Interviewer: A helix tyrosine stands out at this site on shikimate kinase from Vagococcus, and we have a nanobody to set against it.

The target sequence: MKQLTLIGFMGSGKSTTGQMLSKELGIPLLELDQMIEEETKMSIPDIFDLKGEAYFRELEHIVLIKSLNSRGVIATGGGILTNSKNVEQLKSTRNVIYLKGKDSTLIERIKNDSVNKRPLADTSTELEITKRLENRVNQYEEVADIIIEIENKSISEITLEIMNQLEEMKE

The starting nanobody: QVQLQESGGGLVQAGGSLRLSCAASGNTSSIDWMGWYRQAPGKEREFVAGIEGSKTYYADSVKGRFTISRDNAKNTVYLQMNSLKPEDTAVYYCAAVTSGLDNLYWGQGTQVTVSS

A model of the two together, with the target as the first chain:
Amino acid sequence: MKQLTLIGFMGSGKSTTGQMLSKELGIPLLELDQMIEEETKMSIPDIFDLKGEAYFRELEHIVLIKSLNSRGVIATGGGILTNSKNVEQLKSTRNVIYLKGKDSTLIERIKNDSVNKRPLADTSTELEITKRLENRVNQYEEVADIIIEIENKSISEITLEIMNQLEEMKE
Amino acid sequence: QVQLQESGGGLVQAGGSLRLSCAASGNTSSIDWMGWYRQAPGKEREFVAGIEGSKTYYADSVKGRFTISRDNAKNTVYLQMNSLKPEDTAVYYCAAVTSGLDNLYWGQGTQVTVSS
């Protein structure tokens, strides 16, 4: 086994699913946001505040390119498709897995997560969040090789479904 | 602190070759990653090739046709472009990132035009 890439809106469980896939497949977990924080020695909120979103999106792109050349399960940040260079790169990449959730479930997870995290998500209305989800779903489906519906499934069930679909895929 | 100068662009017929160069000057010992990007008219800038140490990276659209290499003695990165197609027509930009992802630098770009 060589490489998988997990994409999905925030709250879709990319990190938790990635951890289990890493364990089951015996390959490293590459969490892009954590890798950025480790290399820069800055938190992502600090990068946004001090250097700006455009700068962060370029770092994210470079770390993605390097990760795609490595063995592992890549857990991307929720905004990975914001930079069009990443969209183009992922379209040409195999084993891209979209963790697709219902809007209501993702909105609840975003509200709970954003209480202590990124201030921009905290000010969005439910309608605005829903609209962002709809716009992003088309992009996820366009780049993904595998789409997994996550609603009402345990992490173990999601992981097994992913592994089964990877086995069914030809080169 | 780092300046990047591209050269080697021009007009070439389909099937031909060009070699782009990107010379870095200034505080070059801090450069870890260098790459080539391109932007065609009306399109967004896209990744072409990158190099860090001995590791090389390529966009699928150029694999097997383009080769990135680096001459550390000259602080220069090269892009050998073979089997050129009209779709390769673009302004090609060199980029460099310093250690710790501290700074990103861009060159001014060099035009490559591939006629059919």

How do they meet?

Designer: Nothing here is measured: structures are predicted, and each effect is judged from the modelled interface. Numbering runs sequentially along each chain. The tyrosine, target Y55, hydrogen-bonds to the nanobody's CDR3 backbone. CDR1 and CDR2 cover a helical stretch including target I62, I65 and K66, while the framework reaches target H61, S84 and K85. Each step makes changes to the template, the best nanobody so far.

Interviewer: We begin with T to L at position 56 in CDR2 and G to E at position 100 in CDR3. The threonine grazes target N69, and the glycine grazes target E39 and T40.

Designer: The modelled interaction gets much weaker, with no reliable pose. Target E39 may repel the new glutamate, but either change could be responsible.

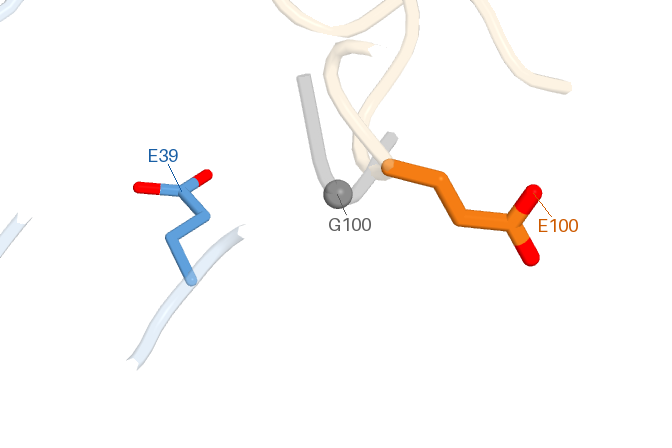
G to E at position 100 near target E39, overlaid on the template's pose, with the old residue gray, the new orange and the target blue. In every panel, a dashed line is a polar contact in that particular model; the text follows the consensus of the predictions, so the two can differ.

Interviewer: What about E to T at position 52, with G to D at position 100? That CDR2 glutamate forms a salt bridge with target K66.

Designer: The pair underperforms badly in silico and cannot be placed confidently. Losing the bridge and bringing an acid near target E39 are both plausible costs.

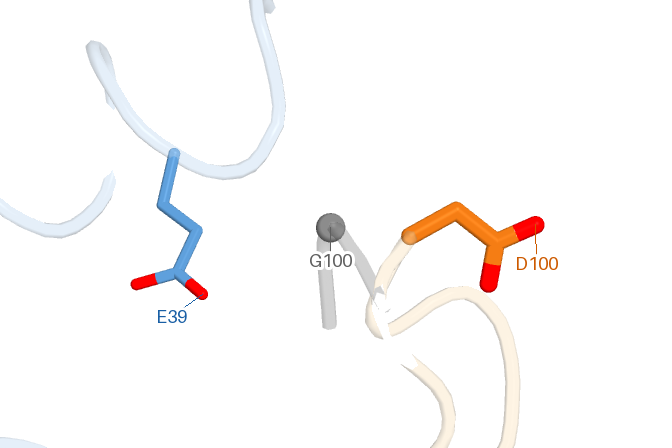
G to D at position 100 near target E39, overlaid on the template's pose.

Interviewer: Take Y to H at position 57, with G to F at position 100. This CDR2 tyrosine lies against target I65, K66 and N69.

Designer: The predicted effect is strongly negative, and the pose is uncertain. Histidine offers less hydrophobic surface, while phenylalanine might crowd the loop.

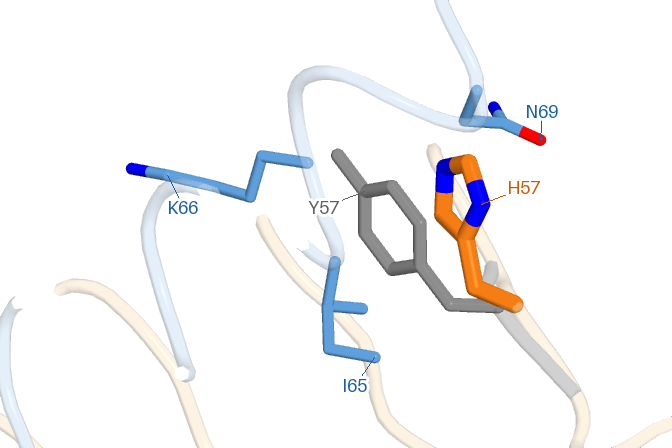
Y to H at position 57 beside target I65, K66 and N69, overlaid on the template's pose.

Interviewer: And V to W at position 97, where the CDR3 valine touches target I62?

Designer: It underperforms by a wide margin in silico. No dependable pose emerges, so perhaps this template cannot accommodate the large ring.

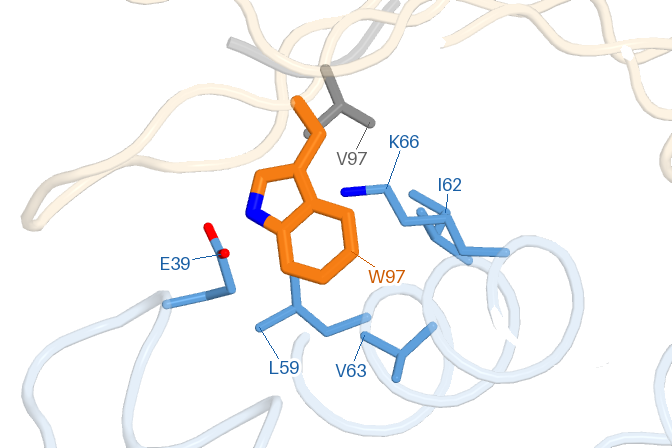
V to W at position 97, with target E39, L59, I62, V63 and K66.

Interviewer: Next come W to Y at position 33 and D to S at position 102. The CDR1 tryptophan contacts target I62 and K66; the CDR3 aspartate's backbone hydrogen-bonds to target K51 and Y55.

Designer: The modelled interaction gets stronger, and this becomes the template. The new tyrosine keeps only I62, serine preserves the backbone bonds, and binder L104 gains contact with target Y55. Smaller side chains may seat better, though the credit cannot be divided.

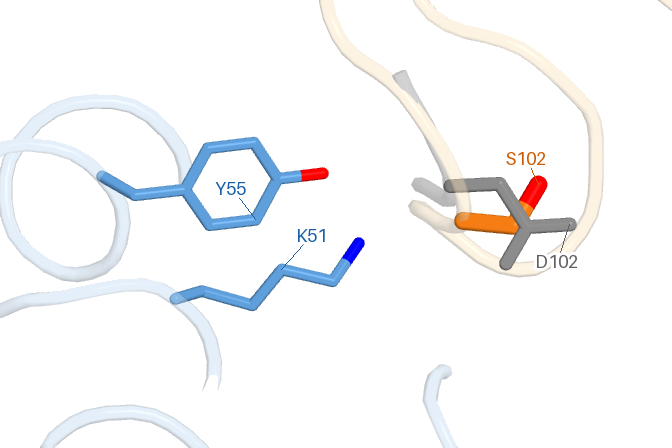
D to S at position 102, with target K51 and Y55.

Interviewer: How about T to S at position 56, which only brushes target N69?

Designer: The predicted effect is positive, so we keep it. Serine also just brushes N69, and binder N103 loses a backbone hydrogen bond to target Y55. The contacts don't explain the gain.

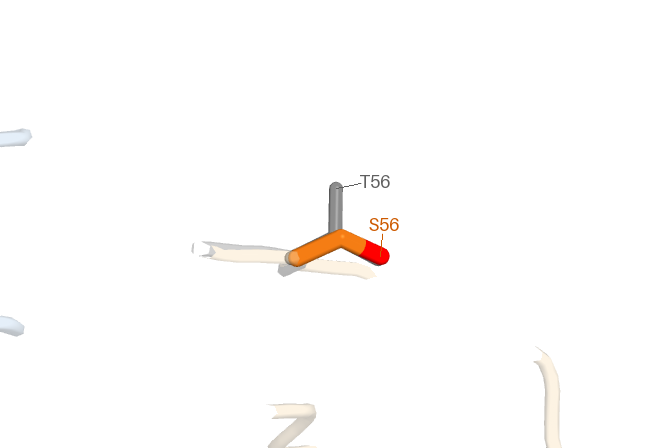
T to S at position 56, with no target residue close enough to draw.

Interviewer: Consider Y to S at position 57, over target I65, K66 and N69, with G to A at position 100, beside E39 and T40.

Designer: The modelled interaction gets far weaker, without a trustworthy pose. Serine would leave that helix surface uncovered, although alanine may contribute.

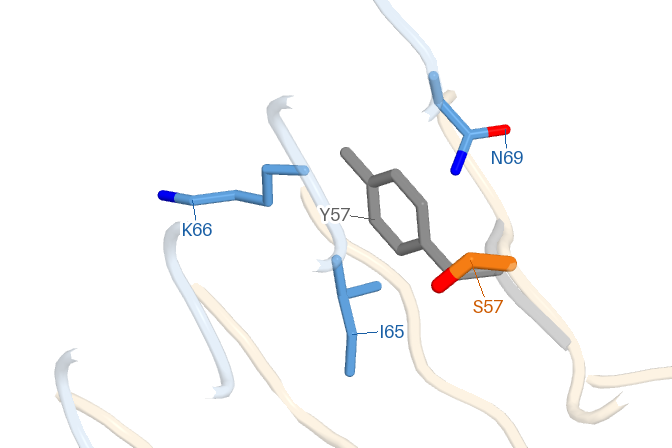
Y to S at position 57 beside target I65, K66 and N69, overlaid on the template's pose.

Interviewer: What does Y to F at position 33 do? The tyrosine rests on target I62.

Designer: It underperforms in silico. Phenylalanine keeps I62 and binder N103 regains its bond, but in the framework, E44 loses its hydrogen bond to target S84 and F47 leaves target H61. Removing the hydroxyl may subtly shift the nanobody.

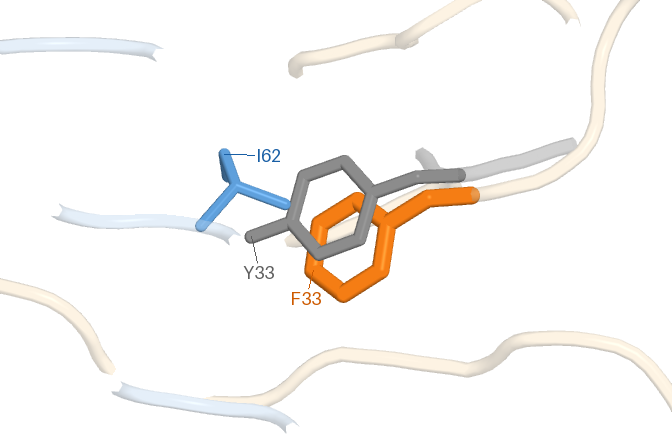
Y to F at position 33, with target I62.

Interviewer: Now L to Y at position 104, a CDR3 leucine lying against target Y55 and E58.

Designer: A large negative effect is predicted, with no settled pose. The longer, rigid side chain may not fit there.

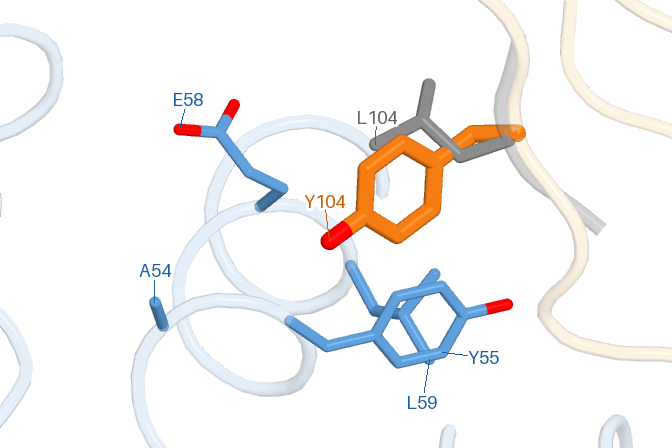
L to Y at position 104 near target A54, Y55, E58 and L59, overlaid on the template's pose.

Interviewer: Suppose we make Y to I at position 57, replacing the ring over target I65, K66 and N69?

Designer: The modelled interaction gets weaker. Isoleucine instead meets target L68, N69 and Q89, and binder K55 reaches N69. Meanwhile binder L101 and S102 lose their backbone bonds to the target, suggesting that the nanobody slides at CDR3's expense.

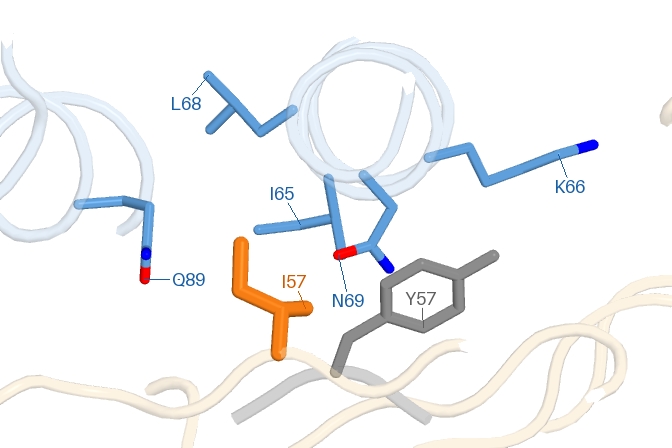
Y to I at position 57, with target I65, K66, L68, N69 and Q89.

Interviewer: And N to V at position 103? This CDR3 asparagine hardly touches target K51 and Y55.

Designer: In silico it underperforms severely, leaving the pose unresolved. So little contact cannot explain that; asparagine may support a loop shape that branched valine disfavors.

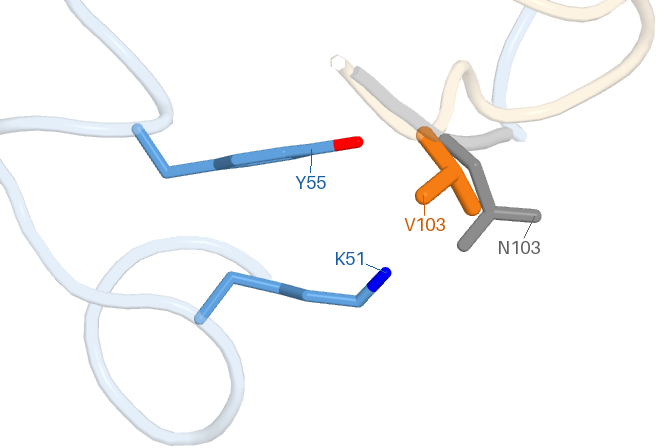
N to V at position 103 near target K51 and Y55, overlaid on the template's pose.

Interviewer: This step combines V to W at position 97 with G to N at position 100. Valine touches target I62, and glycine skims E39 and T40.

Designer: Together they outperform the template in silico and replace it. Tryptophan spreads across target Y55, E58, L59 and I62, while asparagine meets target K41. Binder L101 adds I62 and N103 regains its bond, though a few framework and CDR2 contacts go. Broader hydrophobic burial probably helps. Since tryptophan alone does poorly on the starting design, it may need the asparagine or the intervening changes.

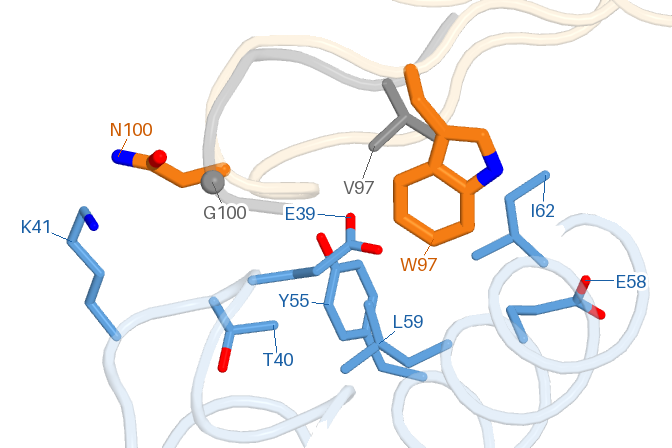
V to W at position 97 and G to N at position 100, with target E39, T40, K41, Y55, E58, L59 and I62.

Interviewer: What of Y to N at position 57, still facing target I65, K66 and N69?

Designer: The predicted effect is sharply negative, and no convincing pose remains. A small polar residue probably cannot replace the ring's packing.

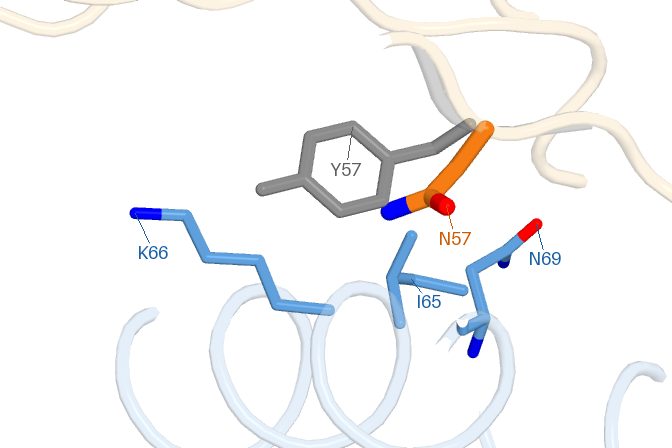
Y to N at position 57 beside target I65, K66 and N69, overlaid on the template's pose.

Interviewer: Try Y to F at position 33, on target I62, with S to W at position 102, whose backbone holds target K51 and Y55.

Designer: The modelled interaction gets weaker. Those contacts survive, and tryptophan adds packing against target M42 and K51, but binder N103 loses its bond. Extra contact need not mean a better fit, and the phenylalanine may share the blame.

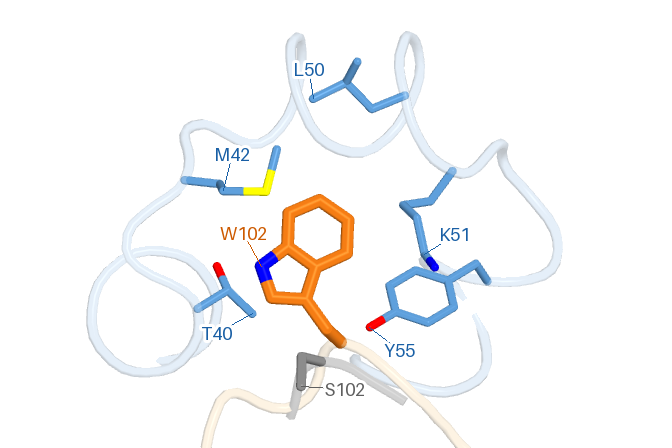
S to W at position 102, with target T40, M42, L50, K51 and Y55.

Interviewer: At the same contacts, what about Y to E at position 33 and S to D at position 102?

Designer: They underperform heavily in silico, with no credible pose. The starting design accommodates that aspartate, so I suspect the charged glutamate against hydrophobic target I62.

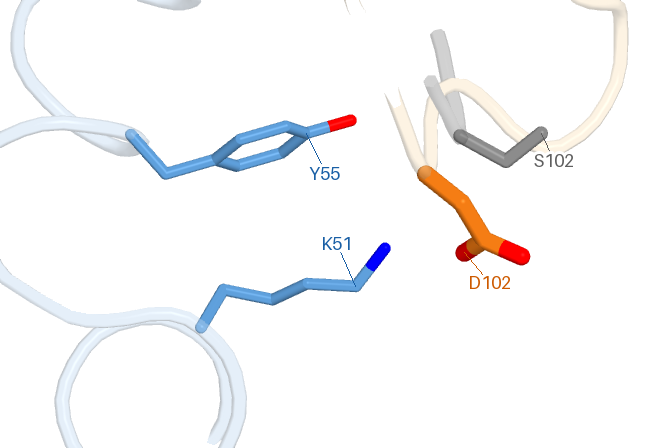
S to D at position 102 near target K51 and Y55, overlaid on the template's pose.

Interviewer: Then L to G at position 104, where leucine now contacts target E58.

Designer: The modelled interaction gets much weaker. Glycine makes no lasting contact, and binder W97 loses target Y55 and E58, despite some new contacts elsewhere. Leucine seems to brace the tryptophan.

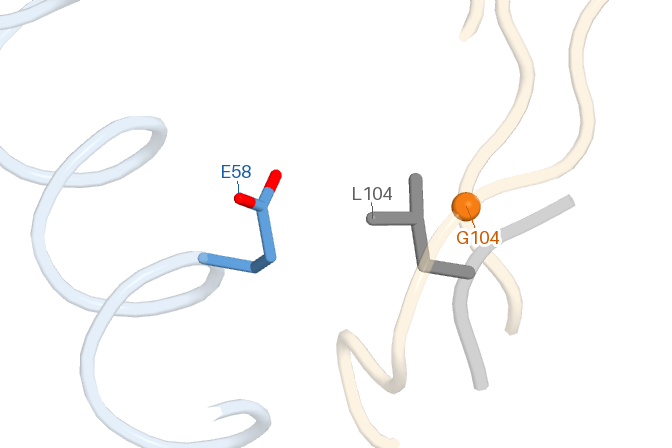
L to G at position 104, with target E58.

Interviewer: How do Y to F at position 33 and N to G at position 100 fare? The old residues touch target I62 and K41, respectively.

Designer: The predicted effect is very negative. Phenylalanine contacts target I62 and K66, but glycine holds nothing steadily, and binder W97 and N103 both lose their hold on target Y55. Other steps with this phenylalanine cost less, suggesting that asparagine organizes the loop.

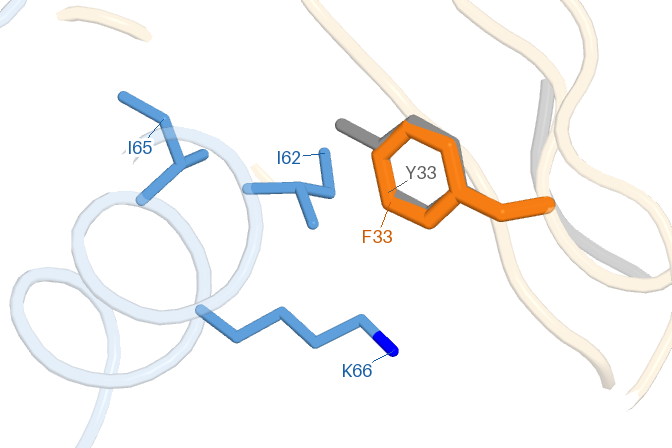
Y to F at position 33, with target I62, I65 and K66.

Interviewer: And Y to F at position 33 with Y to I at position 57, facing target I62 and the I65, K66, N69 patch?

Designer: The modelled interaction is essentially unchanged, and the template stays. Both replacements keep their predecessors' contacts. Each alone hurts an earlier template, so the remodelled CDR3 may make these positions more forgiving.

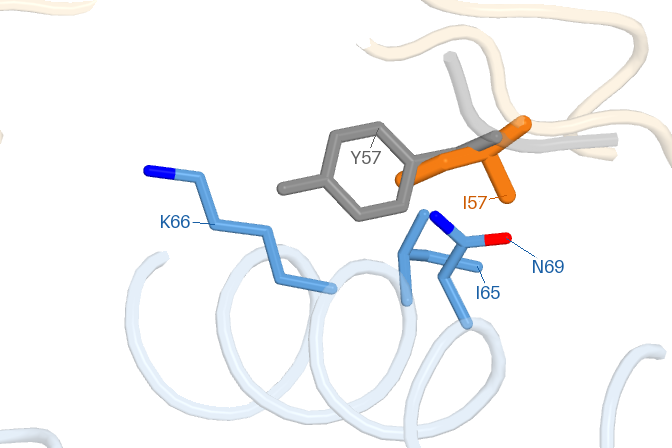
Y to I at position 57, with target I65, K66 and N69.

Interviewer: Which design comes out best overall?

Designer: The one carrying Y33, S56, W97, N100 and S102. It far outperforms the start in silico, with a confidently predicted interface.

Its sequence: QVQLQESGGGLVQAGGSLRLSCAASGNTSSIDYMGWYRQAPGKEREFVAGIEGSKSYYADSVKGRFTISRDNAKNTVYLQMNSLKPEDTAVYYCAAWTSNLSNLYWGQGTQVTVSS

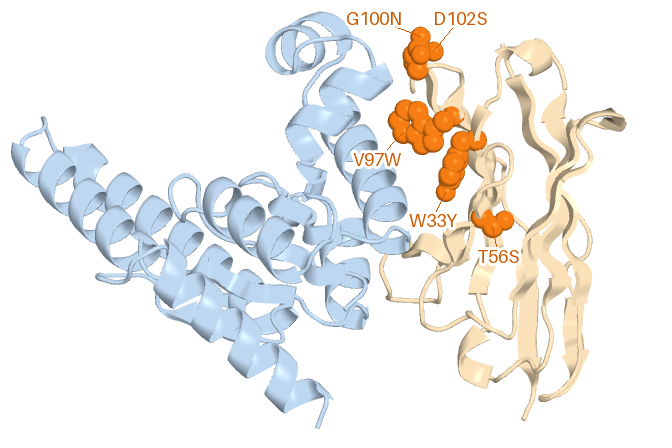
The final complex, with the target pale blue, the nanobody pale orange and side chains differing from the start as orange spheres.

Interviewer: What does this target want from a binder?

Designer: The predictions favor a CDR3 that covers target Y55, E58, L59 and I62, using tryptophan at 97 accompanied by asparagine at 100 and leucines at 101 and 104. Its backbone should hydrogen-bond to target K51 and Y55, with serine at 102 and asparagine at 103.

They also favor an aromatic at binder 33, preferably tyrosine, a large hydrophobic side chain at 57, and serine at 56. Binder E52 keeps its salt bridge to target K66, while framework Y37, E44 and F47 hold target H61, S84 and I65, respectively.

They disfavor small polar residues at 57, valine at 103, and glycine or tyrosine at 104. Acids at 33 or 100 also look risky, though they appear only in paired changes.